Client: My target is a CoA-binding domain-containing protein: MATQDEADKTAYEILSKYHVIAVVGCSRNEGKPSHDVPEYMQSAGYKIVPVNPSADTILGEKAYKSLLDIKFPVDVVDVFRPSPETPEIARQAVQIKAKVLWLQEGIFNDEAKKIAEDNGLLFIMNRCMMKEHYKLF

The starting design is an 83-residue minibinder: SLDEERRRLEREQKELVRGMIRLNHILHGYRQQAARLEAAGLGDSPAAKHYRAGAAEVMAKVDVLAARLAVVEARLEEIARLQ

Co-folded model of the target and the binder:
């Protein structure tokens, strides 16, 4: 187990403490990171709650049309959507009282960061959750 | 060529991830059975010990794949910098 810097420590703390992950932009299509990363996390013991308005079931779980449709506690909002969409996703994460907003690899947004942090959420961007998990665990 | 190496490593990366997923399912199966026996007061039984030993063996295999995957990822990052 290796911890390299503050971002690695934050990822380790998040993945050690929290286990319910809503995946915004979760895909049915194998080979896409938005499918394969949640599949890996599910296999590692995390509860995956897919959010995709175009699907009924992903990874054997009920898919929700939006974050706001999830009526049970969610710890982590994990985002596979284009960077410009992420501020609204951050606002929804705050509204459902999530603890973490995680923007996957290639996704950057300073407004989403500000929204999350101003409301007490831990925040990560531009990091693959799967890569963080297998490197740290 | 770097392109040929990159494509080979990308295929290996996917295979390693698939392998880790399969091993994780087996691991959870062993852990679930051990937990069932512990809840029934049979945590010291030969069956519970068998399941815990199996879980440990599978976890060691996951660790081997994770170690290789880290090497593959590091080389892919290096190739990206060279192009």
């Amino acid at each position: 187990m290796a911890t390299q810097d503050e971002a690695d420590k934050t990822a380790y703390e998040i993945l050690s403490k929290y286990h319910v992950i809503a995946v915004v932009g979760c895909s049915r299509n194998e080979g896409k990171p938005s499918h394969d990363v949640p599949e890996y996390m599910q296999s590692a013991g995390y509860k995956i709650v897919p959010v995709n308005p175009s699907a009924d079931t992903i990874l054997g779980e009920k898919a929700y049309k939006s974050l706001l449709d999830i009526k049970f506690p969610v710890d982590v909002v994990d985002v596979f959507r284009p960077s410009p969409e992420t501020p609204e996703i951050a606002r929804q994460a705050v509204q459902i009282k999530a603890k973490v907003l995680w923007l996957q690899e290639g996704i950057f947004n300073d407004e989403a960061k500000k929204i999350a942090e101003d409301n007490g959420l831990l925040f990560i961007m531009n990091r693959c959750m799967m890569k963080e998990h297998y490197k740290l665990f | 060529s770097l392109d040929e190496e990159r494509r080979r490593l990308e295929r290996e990366q996917k295979e390693l991830v698939r392998g880790m997923i399969r091993l994780n399912h087996i691991l959870h199966g062993y852990r679930q059975q051990a937990a069932r026996l512990e809840a029934a007061g049979l945590g010291d039984s030969p069956a519970a010990k068998h399941y815990r030993a199996g879980a440990a063996e599978v976890m060691a295999k996951v660790d081997v794949l994770a170690a290789r995957l880290a090497v593959v990822e590091a080389r892919l990052e290096e190739i990206a910098r060279l192009q």

Where do they meet?

Consultant: The site spans two helical stretches of the target, one bearing E39, Y40 and S43, the other M130, K131 and Y134. From the binder's first helix, V17 rests on target M130, M20 on Y40, and I21 against E39, Y40 and S43, while R18 forms a salt bridge with E39. Binder N24 and H25 lie against target S43, with N24 hydrogen-bonding to that residue and H28 to its backbone. From the binder's second helix, L69 leans on target Y134, and E73 pairs with the charge of K131 and hydrogen-bonds to Y134.

These structures and every change in binding are computed by a model, not measured. Each step is compared with the parent, the best design so far.

Client: What does A66->L do, in the binder's second helix?

Consultant: Predicted affinity holds about level. Alanine only grazes target Y134, while the longer leucine settles against it. That added nonpolar contact brings no clear benefit, so the parent stays.

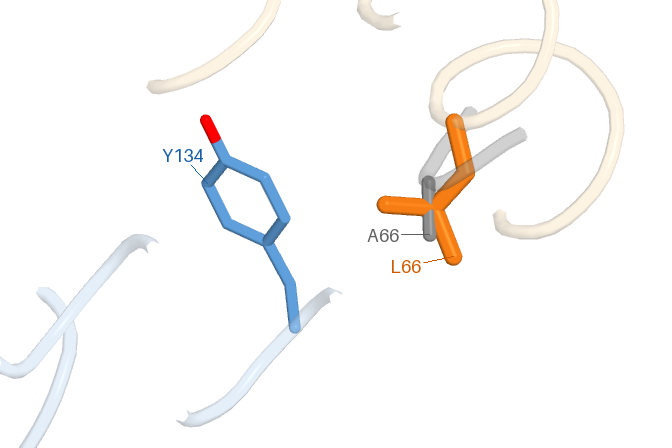
Binder mutation A66->L beside target Y134, with the old side chain in gray, the new one in orange and the target in blue. Each close-up shows one of several predicted models, with close polar atoms joined by dashes; only those that persist from model to model count as bonds in the text.

Client: And A66->Y, together with H28->L in the first helix?

Consultant: The pair underperforms in silico and is dropped. Binder Y66 lies against target Y134, but L28 has no lasting contact to replace histidine's hydrogen bond to the S43 backbone. That loss may be the cost, though the mutations' effects cannot be separated.

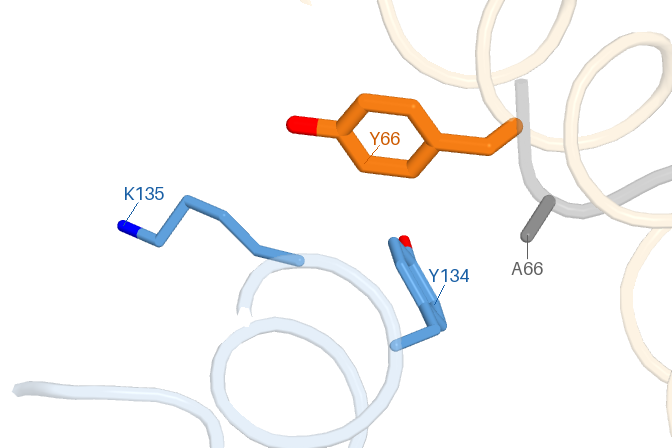
Binder mutation A66->Y with target Y134 and K135.

Client: How about A66->M with E73->K, both in the second helix?

Consultant: Predicted affinity falls sharply, and the model cannot place the binder reliably. In the parent, A66 hardly reaches target Y134, while E73 bonds to both Y134 and K131. Lysine would put a positive charge beside the positive K131, a plausible cause, although the methionine may contribute.

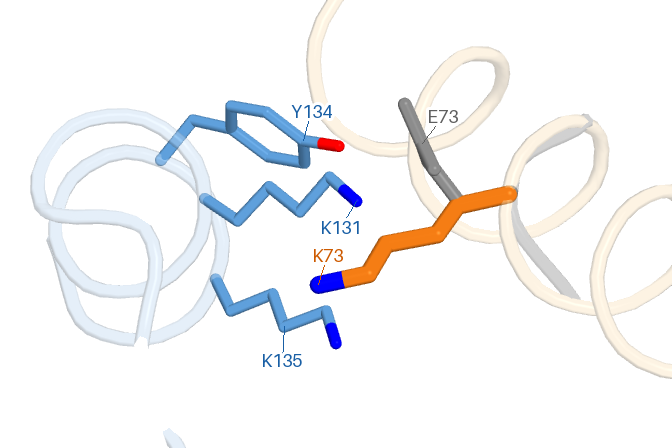
Binder mutation E73->K, laid onto the parent's pose, with target K131, Y134 and K135.

Client: What happens with L69->K, on the same helix?

Consultant: It underperforms badly in silico. Leucine offers the ring of target Y134 a nonpolar surface, and with lysine no dependable binding arrangement emerges. The likely difficulty is a charge in a spot partly shielded from water.

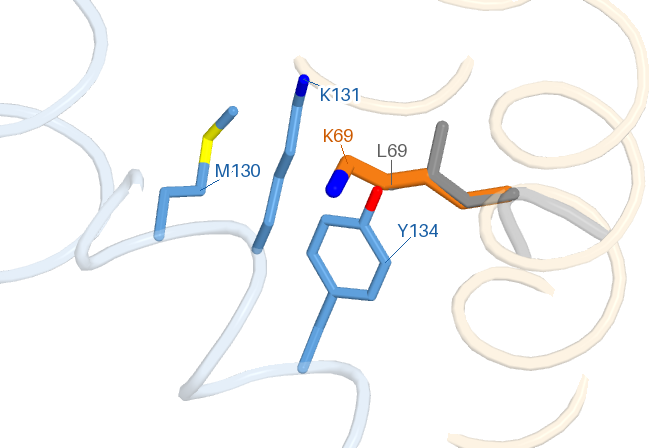
Binder mutation L69->K, superimposed on the parent's pose, with target M130, K131 and Y134.

Client: Suppose N24->D in the first helix is combined with E73->Y.

Consultant: There is a large fall in predicted affinity, and the binder's placement becomes uncertain. Aspartate lacks the amide with which N24 can donate a hydrogen bond to target S43, and tyrosine cannot reproduce the salt bridge from E73 to target K131. Either change could be responsible, or both.

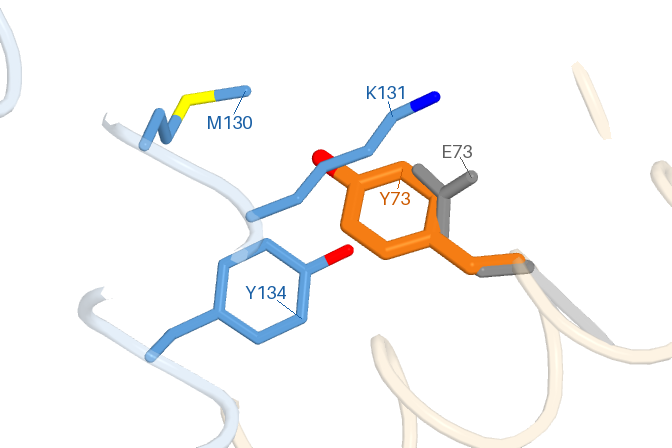
Binder mutation E73->Y, laid onto the parent's pose, with target M130, K131 and Y134.

Client: What about M20->R, in the first helix?

Consultant: This variant underperforms the parent by a wide margin in silico. Methionine's flexible, nonpolar chain fits against target Y40, whereas the arginine variant has no convincing docked structure. A bulky, charged group probably suits this aromatic patch poorly.

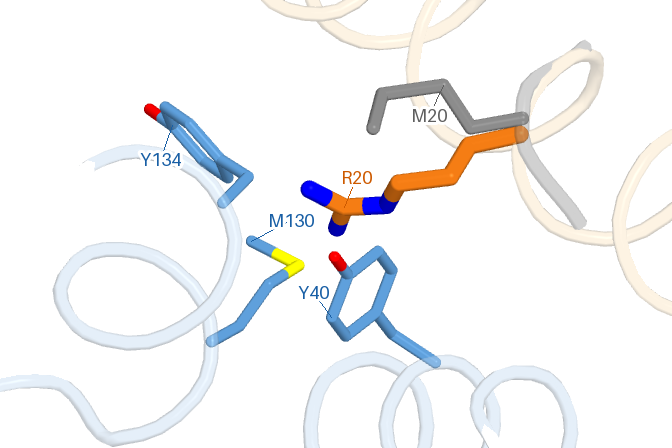
Binder mutation M20->R, overlaid on the parent's pose, with target Y40, M130 and Y134.

Client: Staying on that helix, how does I21->L fare with H28->D?

Consultant: Predicted affinity falls steeply, leaving no trustworthy pose. Leucine branches differently and may fit less well where I21 meets target E39, Y40 and S43. Aspartate, unlike H28, has no side-chain donor for the target's backbone at S43. This step cannot tell us whether leucine alone is tolerated.

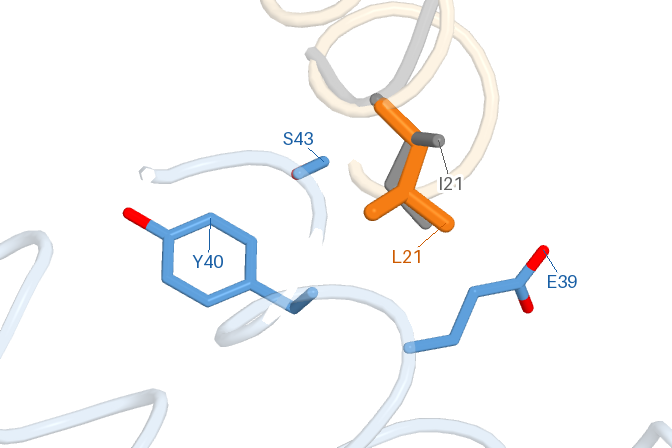
Binder mutation I21->L, laid onto the parent's pose, with target E39, Y40 and S43.

Client: And I21->Y by itself?

Consultant: It underperforms heavily in silico. Isoleucine nestles against target E39, Y40 and S43, and tyrosine's long, flat side chain may not match that space. With no reliable structure for the variant, this remains an inference.

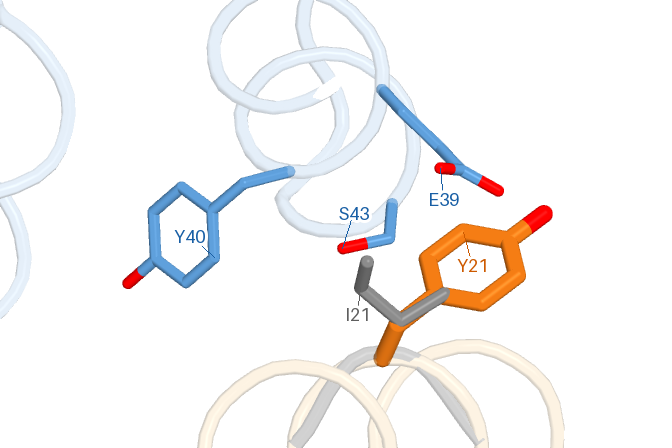
Binder mutation I21->Y, superimposed on the parent's pose, with target E39, Y40 and S43.

Client: What does I21->H give?

Consultant: Another large fall in predicted affinity, with the binding geometry unresolved. Histidine is smaller than tyrosine, so bulk alone is an unlikely explanation. A polar ring seems a poor substitute for isoleucine's branched hydrocarbon against target Y40 and its neighbors.

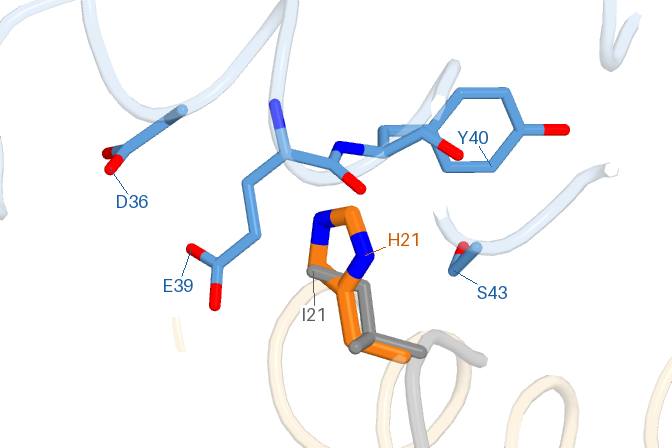
Binder mutation I21->H, overlaid on the parent's pose, with target D36, E39, Y40 and S43.

Client: Back at position 20, how does M20->S compare?

Consultant: In silico it greatly underperforms the parent, and the model finds no secure placement. Serine is probably too short and polar to cover target Y40 as methionine does. Taken with arginine, it suggests that this position needs both reach and nonpolar character.

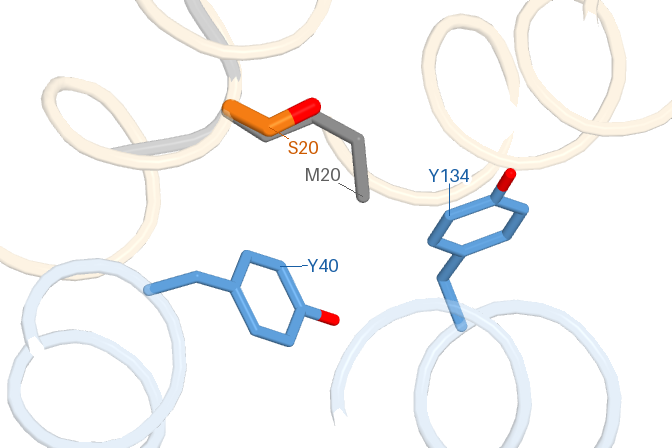
Binder mutation M20->S, laid onto the parent's pose, with target Y40 and Y134.

Client: And I21->N?

Consultant: Predicted affinity falls far below the parent's, again without a credible pose. Asparagine is close to isoleucine in size, but polar. The variants here together suggest that the surface formed by target E39, Y40 and S43 favors isoleucine's hydrophobicity, and possibly its particular shape.

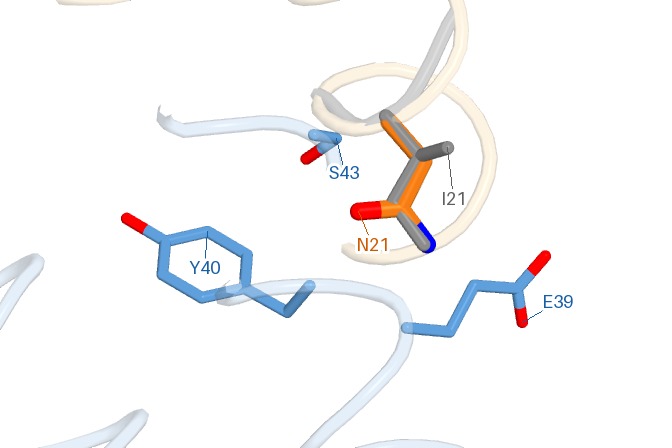
Binder mutation I21->N, superimposed on the parent's pose, with target E39, Y40 and S43.

Client: What comes of H25->P in the first helix with E73->D in the second?

Consultant: The pair outperforms the starting design in silico and becomes the parent. Proline only brushes target S43, where histidine lay against it. The shorter D73 gives up the salt bridge to target K131, but rests against K131 and Y134 and keeps the hydrogen bond to Y134. Elsewhere, binder V17 gains contact with target Y40, and binder N24 with target A44.

Proline usually strains a helix, but these gains suggest that the binder settles a little differently on the site. Neither mutation can take the credit alone.

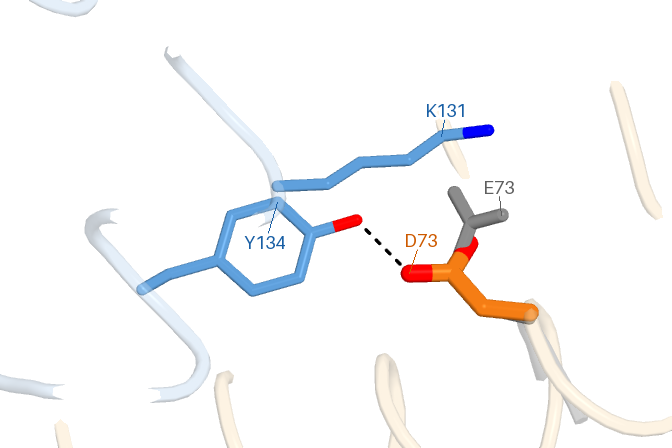
Binder mutation E73->D with target K131 and Y134.

Client: On that parent, what does H50->E do in the second helix?

Consultant: Predicted affinity is essentially unchanged. Neither histidine nor glutamate makes a persistent contact with the target, which probably explains why the added charge matters so little. The parent keeps H50.

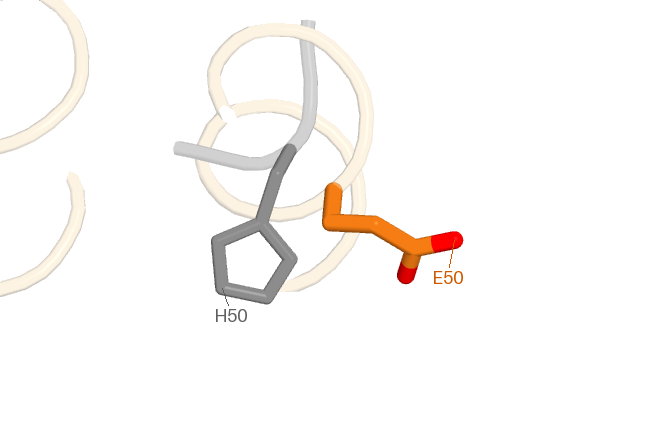
Binder mutation H50->E, with no target residue close enough to be drawn.

Client: How about A66->K?

Consultant: Predicted affinity rises, and K66 is carried forward. Where alanine scarcely meets target Y134, lysine lies along it and hydrogen-bonds to the backbone of F137, at the target's C-terminus. Its hydrocarbon stem suits the ring, and its amino tip can donate to a backbone oxygen. Leucine also reaches Y134, without a gain on the earlier parent, so the hydrogen bond may be the difference.

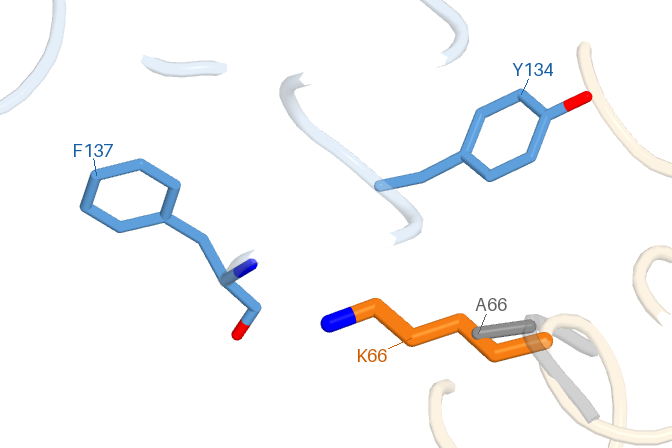
Binder mutation A66->K with target Y134 and F137.

Client: What if P25->T is paired with D73->V?

Consultant: That combination underperforms severely in silico, so P25 and D73 stay. Threonine, like proline, only skims target S43. Valine loses aspartate's hydrogen bond to target Y134 and hardly touches that residue. The contacts point toward position 73, but removing proline could also matter.

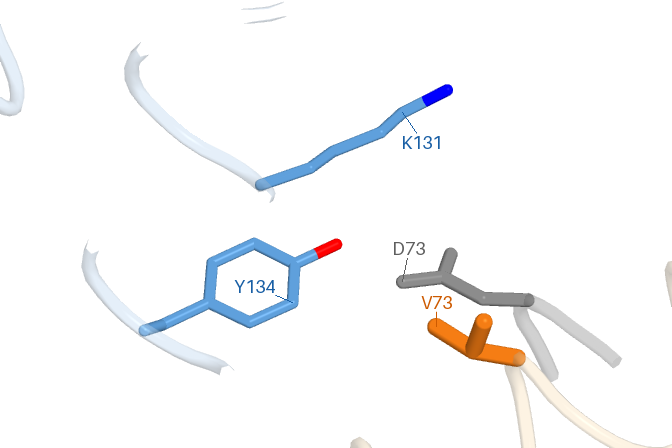
Binder mutation D73->V with target K131 and Y134.

Client: How does L69->K fare on the current parent?

Consultant: Once more, predicted affinity falls a long way, and the mutation is dropped. Leucine still sits against target Y134, and the lysine variant cannot be docked with any certainty. The same result on two parents strengthens the case for a nonpolar side chain here.

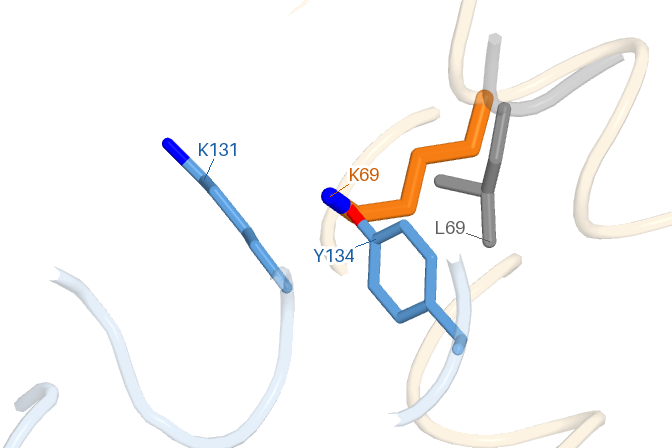
Binder mutation L69->K, laid onto the parent's pose, with target K131 and Y134.

Client: And H28->V, in the first helix?

Consultant: It outperforms the parent in silico and is kept. In this parent, H28 no longer holds its starting hydrogen bond or any other stable target contact. Valine tucks against target A44 and G45, where the helix gives way to a loop. Those small residues plausibly let a compact nonpolar side chain come close.

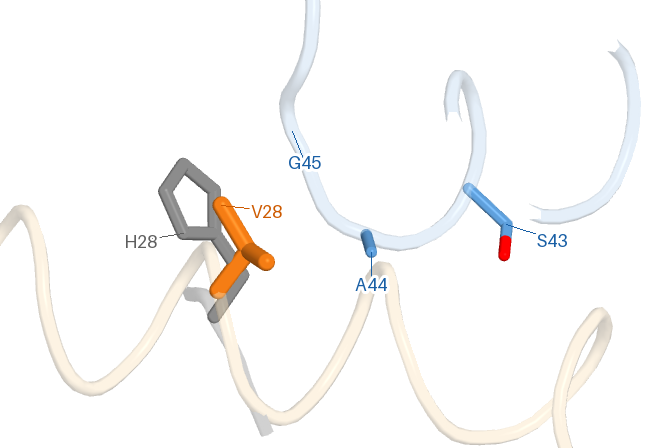
Binder mutation H28->V with target S43, A44 and G45.

Client: Which design comes out best overall?

Consultant: The one carrying H25->P, H28->V, A66->K and E73->D. It far outperforms the starting design in silico, and its interface is predicted with confidence.

Its sequence is: SLDEERRRLEREQKELVRGMIRLNPILVGYRQQAARLEAAGLGDSPAAKHYRAGAAEVMAKVDVLKARLAVVDARLEEIARLQ

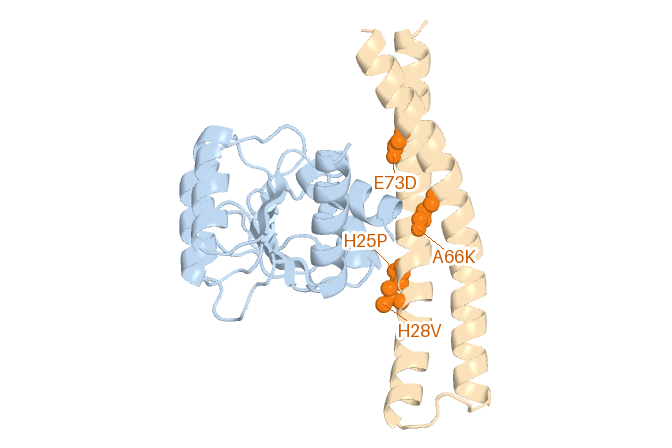
The whole final complex, with the target in pale blue, the binder in pale orange and the side chains that differ from the start as orange spheres.

Client: So what does this target want from a binder?

Consultant: The predictions favor a nonpolar core, with binder V17 on target M130, M20 against Y40 and Y134, I21 against E39, Y40 and S43, and L69 on Y134. Position 20 appears to need a long hydrophobic side chain, and positions 21 and 69 branched aliphatic ones. Further along the first helix, the favored design has N24 hydrogen-bonding to target S43, P25 resting on that same serine, and a compact valine at 28 covering target A44 and G45.

Around the core, the predictions favor polar groups that reach a partner: lysine at 66 for the backbone of target F137, and aspartate at 73 for target Y134. The evidence supports D73 and P25 only as a pair.

They argue against charged or small polar residues at 20, polar or aromatic ones at 21, and lysine at 69. Replacing the acid at 73 also looks risky, although each such variant carries a second mutation. Placement matters as much as chemistry: near the same target tyrosine, lysine raises predicted affinity at 66 and sharply lowers it one helical turn away at 69.